A binder for this site on the HicB family antitoxin of Bilophila wadsworthia must cover hydrophobic side chains, contributed by helices and strands, that lie beside acidic and polar groups. Burying the former releases water favorably, while burying the latter costs energy unless they find new partners.

Target sequence: MVRYYYAAFIPDEESGFSIFCPDFPEVASQGETVEECIDMAAEAIALSVEEYVKARKPLPEPCRLEEARRRIEKELAELEAPAAGEILYQLISAPIVDLSSGASC

Starting nanobody: QVQLQESGGGLVQAGGSLRLSCAASGTIRIIVYSGWYRQAPGKERELVAGITLLGGTEYADSVKSRFTISRDNAKNTVYLQMNSLKPEDTAVYYCAAKLMGRPDIAYWGQGTQVTVSS

Structure prediction before any mutation:
Amino acid sequence: MVRYYYAAFIPDEESGFSIFCPDFPEVASQGETVEECIDMAAEAIALSVEEYVKARKPLPEPCRLEEARRRIEKELAELEAPAAGEILYQLISAPIVDLSSGASC
Amino acid sequence: QVQLQESGGGLVQAGGSLRLSCAASGTIRIIVYSGWYRQAPGKERELVAGITLLGGTEYADSVKSRFTISRDNAKNTVYLQMNSLKPEDTAVYYCAAKLMGRPDIAYWGQGTQVTVSS
Repeated sequence: MVRYYYAAFIPDEESGFSIFCPDFPEVASQGETVEECIDMAAEAIALSVEEYVKARKPLPEPCRLEEARRRIEKELAELEAPAAGEILYQLISAPIVDLSSGASC
Repeated sequence: QVQLQESGGGLVQAGGSLRLSCAASGTIRIIVYSGWYRQAPGKERELVAGITLLGGTEYADSVKSRFTISRDNAKNTVYLQMNSLKPEDTAVYYCAAKLMGRPDIAYWGQGTQVTVSS
């Protein structure tokens, strides 16, 4: 099973992007290019999904773009810190591991 | 650059509470991750709690439900509320931060001593 979650790529003033995922607020990553950011977001989200599965917690329901934008913009406004440019929103695939997997080392 | 100043450490009896503060100054960049780490004598520095820009938190298993990390963006300050303290919590507590647009480099404070007596 695959779920898709939005990641926000917030441009930095000099170069590159900071990466956040509204559905997994523990995600905070970075990349220099959009392609790198996609890879970094996928890795960070996969790690978060793995922790949910290990803890037997239900995965977050993916929010829609408008909600993702609202959450990101709310935090930036509270910090009085506008993004240096247009924030990019990307759907990131998150493969969900079968719960029947063994616990062997 | 960023300067991190911890405060709120001290001596407390087991079962007591302390609130640590970490004030950040000297930065023009957004702090995207803040964490509290601790180091007891003869042990490696370990993560206690962390908080991201979007408010996601993480905790070491040994402090879950007893410690709470929070932040006040207007003051550029991160807090660690420590309840039900145990002698095992005795350590120097360090604040750490990562800045937007910097490589994977954490900036560290000088540390504050927390001592929990039995």

All structures and binding outcomes here are computed, not measured. Residues are numbered sequentially along each chain, without an antibody numbering scheme. Substitutions are always in the nanobody, and each variant is compared with the working design, the best so far.

## Variant 1

In CDR3, serine goes in place of Arg102, which has no steady contact, and tyrosine in place of Pro103, which grazes target Gln30. The predicted hold on the target stays about as it was. Tyr103 packs on Gln30 and hydrogen-bonds to target Glu32, but these peripheral contacts bring no evident net benefit. The starting design stays.

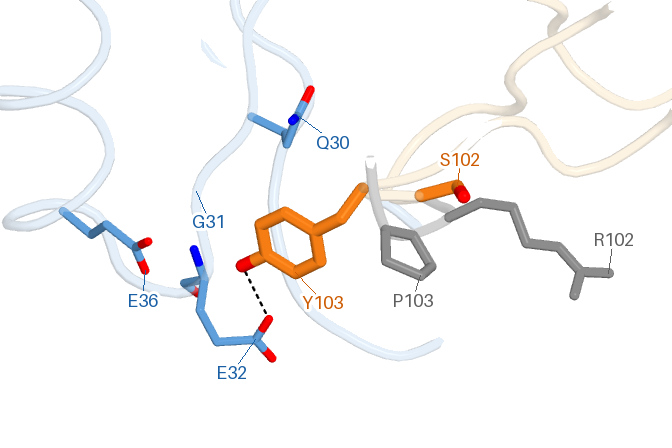
Tyrosine in place of Pro103 and serine in place of Arg102 near target Gln30 and Glu32, with old side chains gray, new ones orange and target residues blue. Only one of the repeated predictions is pictured each time, with dashes for its possible hydrogen bonds; some don't hold up in repeat predictions, and the text doesn't count them.

## Variant 2

Tryptophan goes in place of Leu54, a CDR2 residue lying against target Phe20, Pro22, Pro25, Ile72 and Glu75. CDR3 takes leucine in place of Pro103 and threonine in place of the noncontacting Asp104. For predicted binding, the combination is detrimental and is dropped. No reliable pose emerges; tryptophan may be too bulky, though its effect is not isolated.

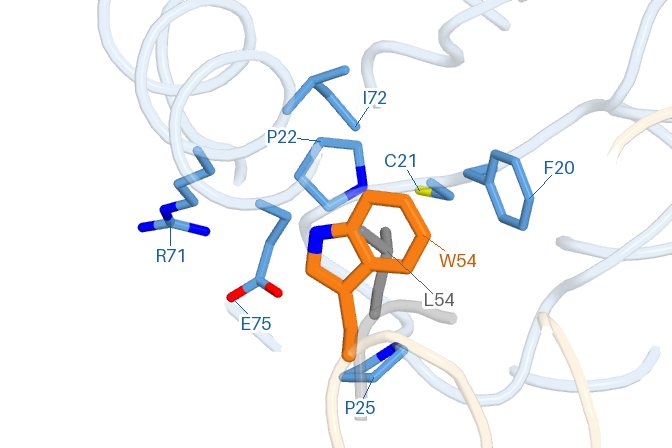
Tryptophan in place of Leu54 near target Phe20, Pro25 and Ile72.

## Variant 3

Methionine goes in place of Gly56, which brushes target Pro25 and Glu26 from CDR2. Against the working design, it likely loses on binding and is discarded. Its placement is uncertain, but the loop may need glycine's small size or backbone freedom.

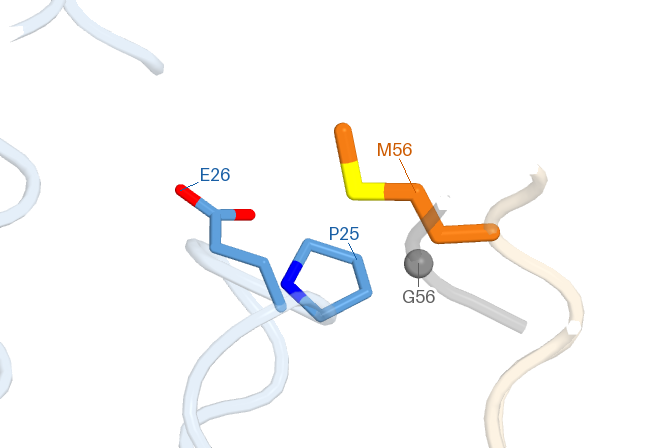
Methionine in place of Gly56 beside target Pro25 and Glu26.

## Variant 4

Asparagine goes in place of Met100, which rests on target Ser18 and Phe20. The predicted outcome is a gain of affinity. Asn100 packs on target Asp12 and hydrogen-bonds to Ser18 and the backbones of Pro11 and Ser18, plausibly satisfying polar groups that methionine cannot. This becomes the working design.

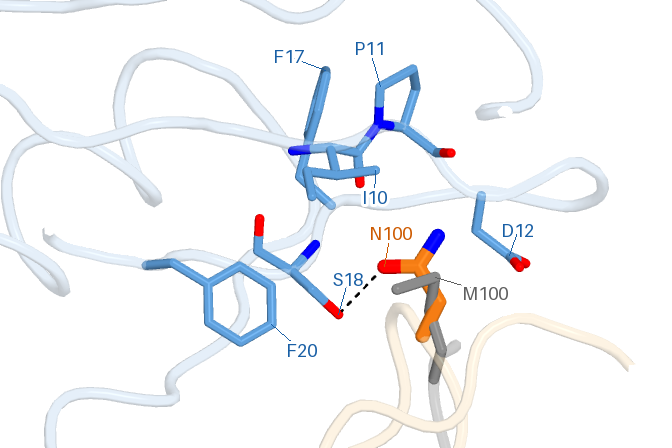
Asparagine in place of Met100 near target Pro11, Asp12 and Ser18.

## Variant 5

Asparagine goes in place of Ile30, a CDR1 residue touching target Leu76 and Ala81. Serine goes in place of both Gly56, near target Pro25, and Gly101, whose backbone bonds to target Ser18. Modelled binding worsens greatly, and no dependable pose remains. Lost hydrophobic packing or restricted loops could be responsible, and none of the three is kept.

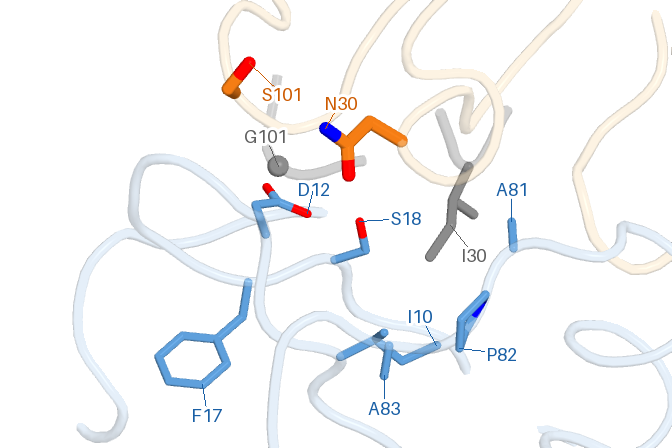
Asparagine in place of Ile30 and serine in place of Gly101 near target Ser18 and Ala81.

## Variant 6

Phenylalanine goes in place of Leu53, which contacts target Phe20 and Glu75 from CDR2, and glycine in place of Pro103, now resting on target Gln30. The predicted hold tightens, and both carry forward. Phe53 keeps leucine's partners and adds target Ile10, Leu76 and Leu79, while Gly103 only skims Gln30. Fuller hydrophobic packing is the likely reason, although neither substitution is tested alone.

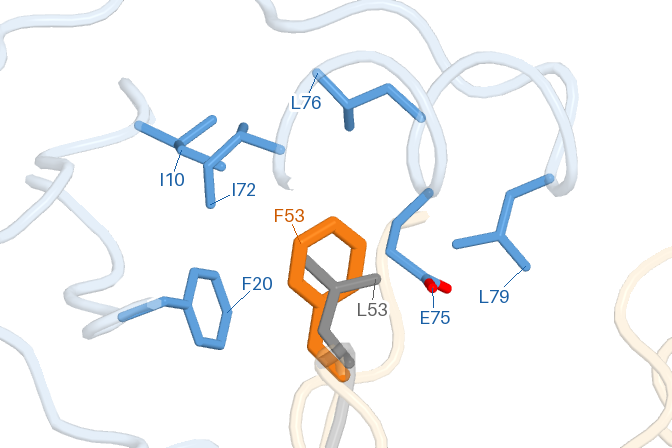
Phenylalanine in place of Leu53 among target Ile10, Phe20, Leu76 and Leu79.

## Variant 7

Tyrosine goes in place of Phe53 in that hydrophobic patch, and threonine in place of Asn100, which bonds to target Ser18. For predicted binding, the pair is strongly detrimental and is set aside. With no trustworthy pose, a buried tyrosine hydroxyl and a lost hydrogen bond are both possible causes.

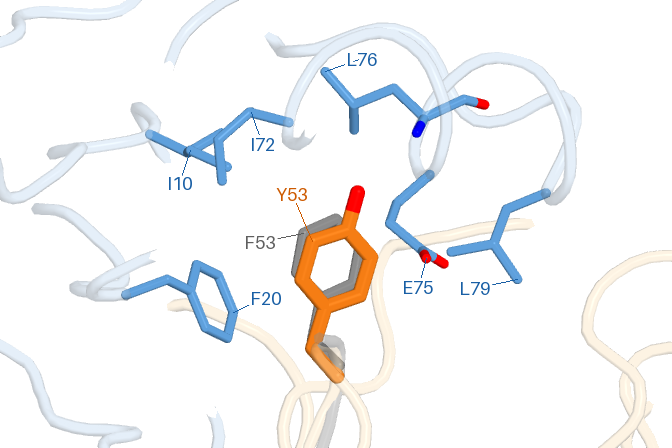
Tyrosine in place of Phe53 near target Phe20, Leu76 and Leu79.

## Variant 8

Serine goes in place of Ile28, which grazes target Leu79, Glu80 and Ala81; asparagine in place of the noncontacting Glu58; and alanine in place of Asn100, beside target Asp12 and Ser18. The variant likely wins on binding and becomes the working design. None of the new residues makes much contact, but binder Arg29 gains a salt bridge to target Glu14, Ile30 packs on target Ile10, and the Gly101 backbone bonds to target Asp12. The benefit may therefore be indirect.

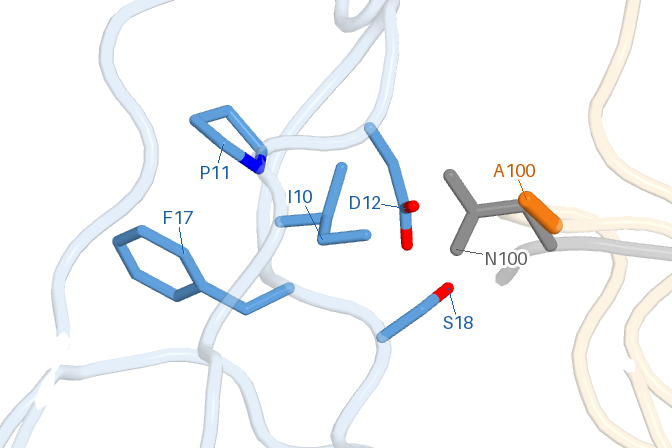
Alanine in place of Asn100 near target Asp12 and Ser18.

## Variant 9

Isoleucine goes in place of Phe53, which covers target Phe20, Glu75, Leu76 and Leu79, and threonine in place of Arg102, which brushes target Glu14. A large loss of affinity is predicted, so neither is retained. The pose is unresolved; a smaller, branched side chain may fill the patch poorly, though losing arginine near an acidic loop could also matter.

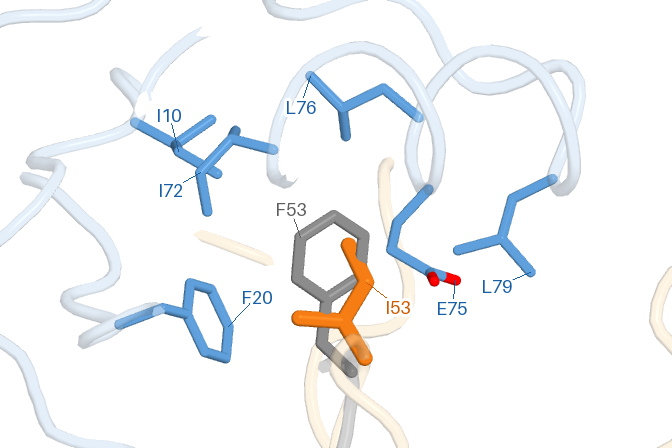
Isoleucine in place of Phe53 near target Phe20, Leu76 and Leu79.

## Variant 10

In CDR1, asparagine goes in place of Val32, which touches target Phe20, and threonine in place of the noncontacting Ser34. Modelled binding improves, and both are adopted. Asn32 keeps the Phe20 contact and hydrogen-bonds to target Ser18, so an amide seems suited to this boundary between polar and nonpolar surfaces. Thr34 makes no steady contact but could help indirectly. Meanwhile, binder Ile30 reaches Phe20, Arg29 trades a salt bridge with target Glu13 for one with Asp12, and Gly101 loses its bond to Asp12.

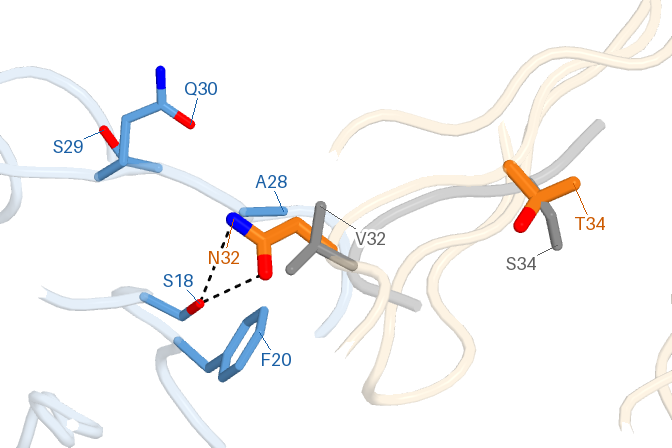
Asparagine in place of Val32 and threonine in place of Ser34 near target Ser18 and Phe20.

## Variant 11

Asparagine goes in place of both Ala100, which rests on target Asp12, and the noncontacting Asp104. The predicted hold loosens, so the working design stands. Asn100 bonds to Asp12 and packs on target Phe17 and Ser18, while binder Arg29 loses its packing on target Glu13. These contacts do not clearly explain the loss.

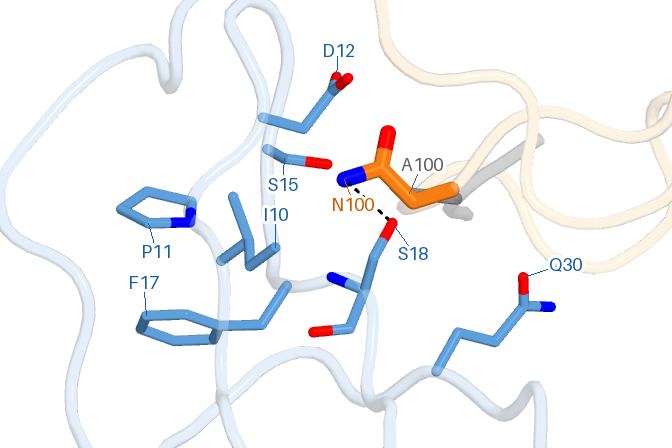
Asparagine in place of Ala100 near target Asp12, Phe17 and Ser18.

## Variant 12

Aspartate goes in place of Gly56, whose backbone now hydrogen-bonds to that of target Pro25. For predicted binding, this is strongly detrimental and is rejected. No credible pose results. As with methionine, a side chain may disrupt the close backbone approach, and repulsion from target Glu26 could add to the cost.

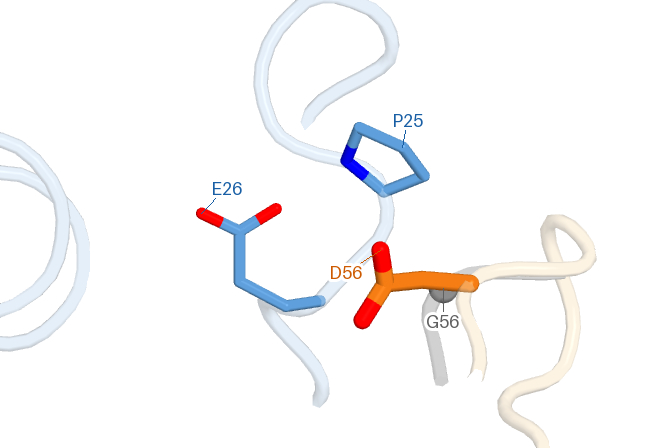
Aspartate in place of Gly56 beside target Pro25 and Glu26.

## Variant 13

Leucine goes in place of Thr57, which has no steady contact, and asparagine in place of Ala100, against target Asp12. The pair likely loses on binding and is dropped. Leu57 finds no partner, and Asn100 packs on target Asp12 and Ser18 without hydrogen bonds, perhaps leaving its amide unsatisfied.

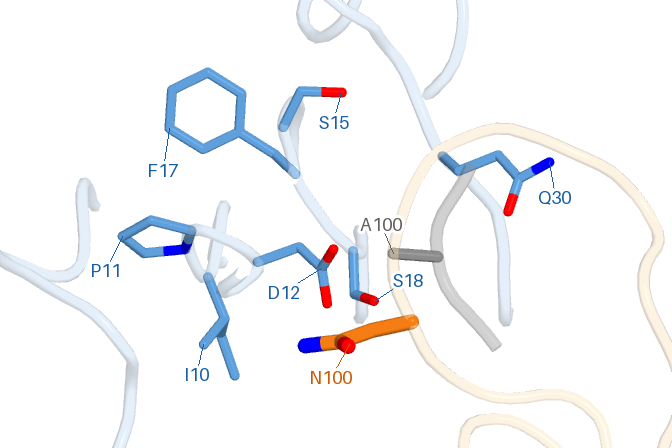
Asparagine in place of Ala100 near target Asp12 and Ser18.

## Variant 14

Glycine goes in place of Leu54, which packs against target Phe20, Pro25 and Ile72, and serine in place of Ala100, beside target Asp12. The prediction is a large loss of affinity, and the working design is unchanged. No pose is convincing. Removing leucine probably leaves a hydrophobic gap, though serine's share is unknown.

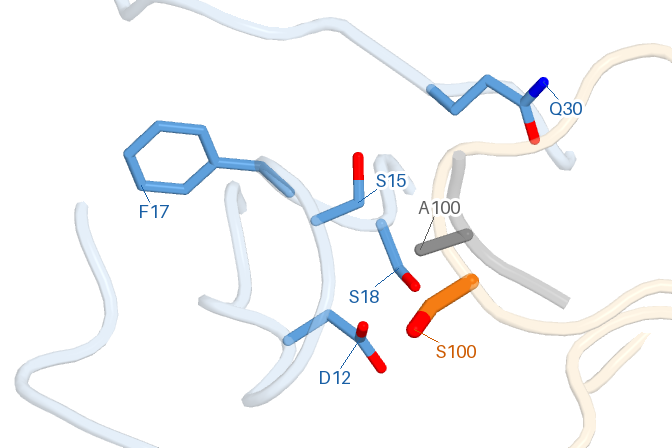
Serine in place of Ala100 near target Asp12 and Ser18, with the variant laid onto the earlier design's pose.

## Variant 15

Leucine goes in place of Thr57 and asparagine in place of Asp104, both without steady contacts, along with asparagine in place of Ala100, next to target Asp12. Modelled binding worsens, and the set is discarded. Of the three, only Asn100 touches the target, at Asp12, apparently with no hydrogen bond to repay shedding its water.

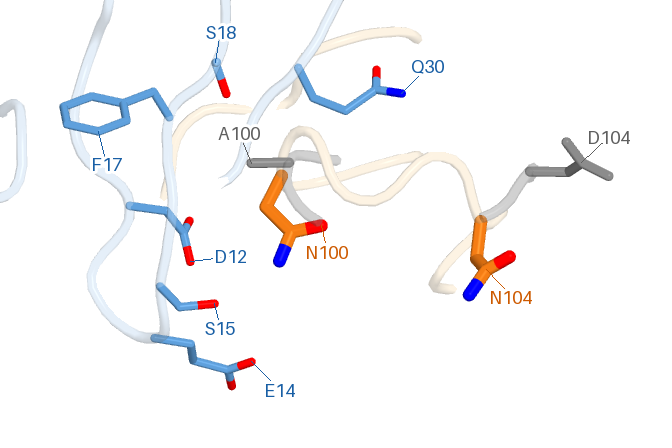
Asparagine in place of Ala100 and Asp104 near target Asp12, Glu14 and Ser18.

## Variant 16

Tryptophan goes in place of Ile30, which packs on target Ile10, Phe20 and Leu76, and aspartate in place of Phe53, which shares the last two partners. The predicted hold is far looser, and neither is kept. The pose is uncertain, but tryptophan may crowd the patch, while aspartate would put charge among hydrophobic groups and near target Glu75.

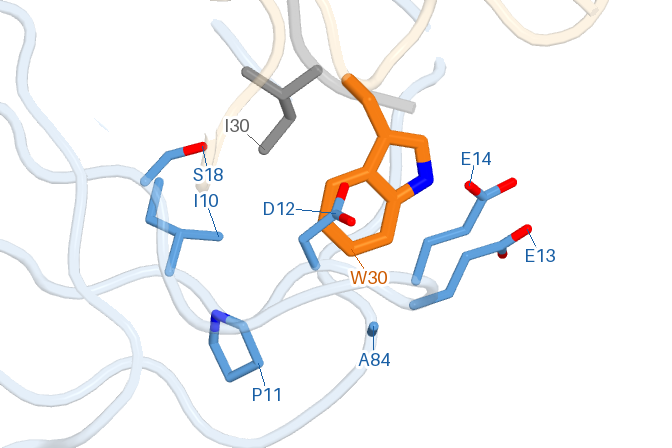
Tryptophan in place of Ile30 near target Ile10 and Asp12, with the variant laid onto the earlier design's pose.

## Variant 17

Asparagine alone goes in place of Ala100, which contacts target Asp12. For predicted binding, it is detrimental, and alanine stays. Asn100 does hydrogen-bond to target Ser18 and its backbone, so contacts alone do not explain this. Asparagine was favored over methionine earlier, but binder Asn32 now serves Ser18, and a second amide may be redundant or crowded.

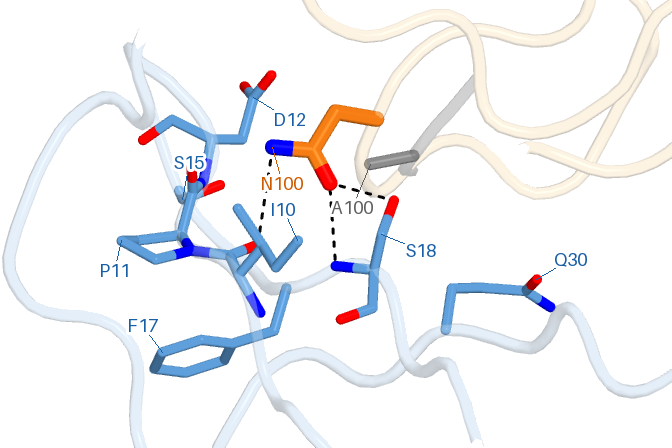
Asparagine in place of Ala100 near target Asp12, Phe17 and Ser18.

## What the target asks of a binder

The best design is variant 10, predicted to bind far better than the start. It carries Ser28, Asn32, Thr34, Phe53, Asn58, Ala100 and Gly103.

Final nanobody: QVQLQESGGGLVQAGGSLRLSCAASGTSRIINYTGWYRQAPGKERELVAGITFLGGTNYADSVKSRFTISRDNAKNTVYLQMNSLKPEDTAVYYCAAKLAGRGDIAYWGQGTQVTVSS

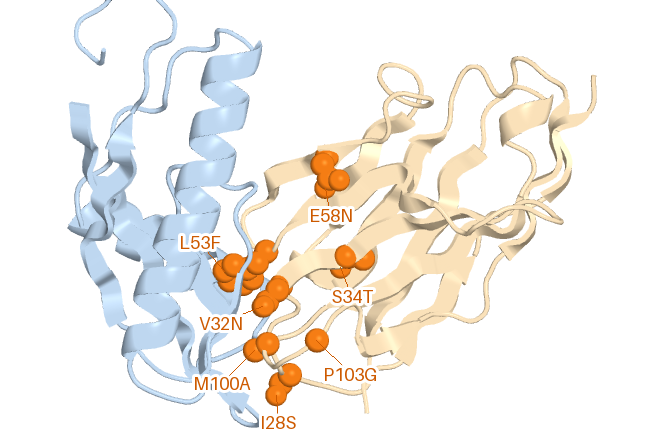
The final complex, with the target pale blue, the binder pale orange and side chains that differ from the start as orange spheres.

The predictions favor a hydrophobic center of binder Ile30, Phe53 and Leu54 over target Ile10, Phe20, Pro25, Ile72, Leu76 and Leu79. Around it, binder Asn32 offers an amide to target Ser18, and Arg29 a positive charge to Asp12 and Glu14. Binder Thr52 and Gly56 bond to the target's Pro25 backbone, while framework Arg71 and Asn73 engage target Glu75 and Glu78. The roles of binder positions 29, 52, 71 and 73 rest on modelled contacts alone.

The predictions also favor keeping glycine at binder position 56 and, in the final setting, alanine over asparagine at 100. They discourage polar, oversized or undersized replacements in the hydrophobic center, although that evidence comes from combined substitutions. An added hydrogen bond is not enough to expect tighter binding, since its worth appears to depend on what neighboring residues already supply.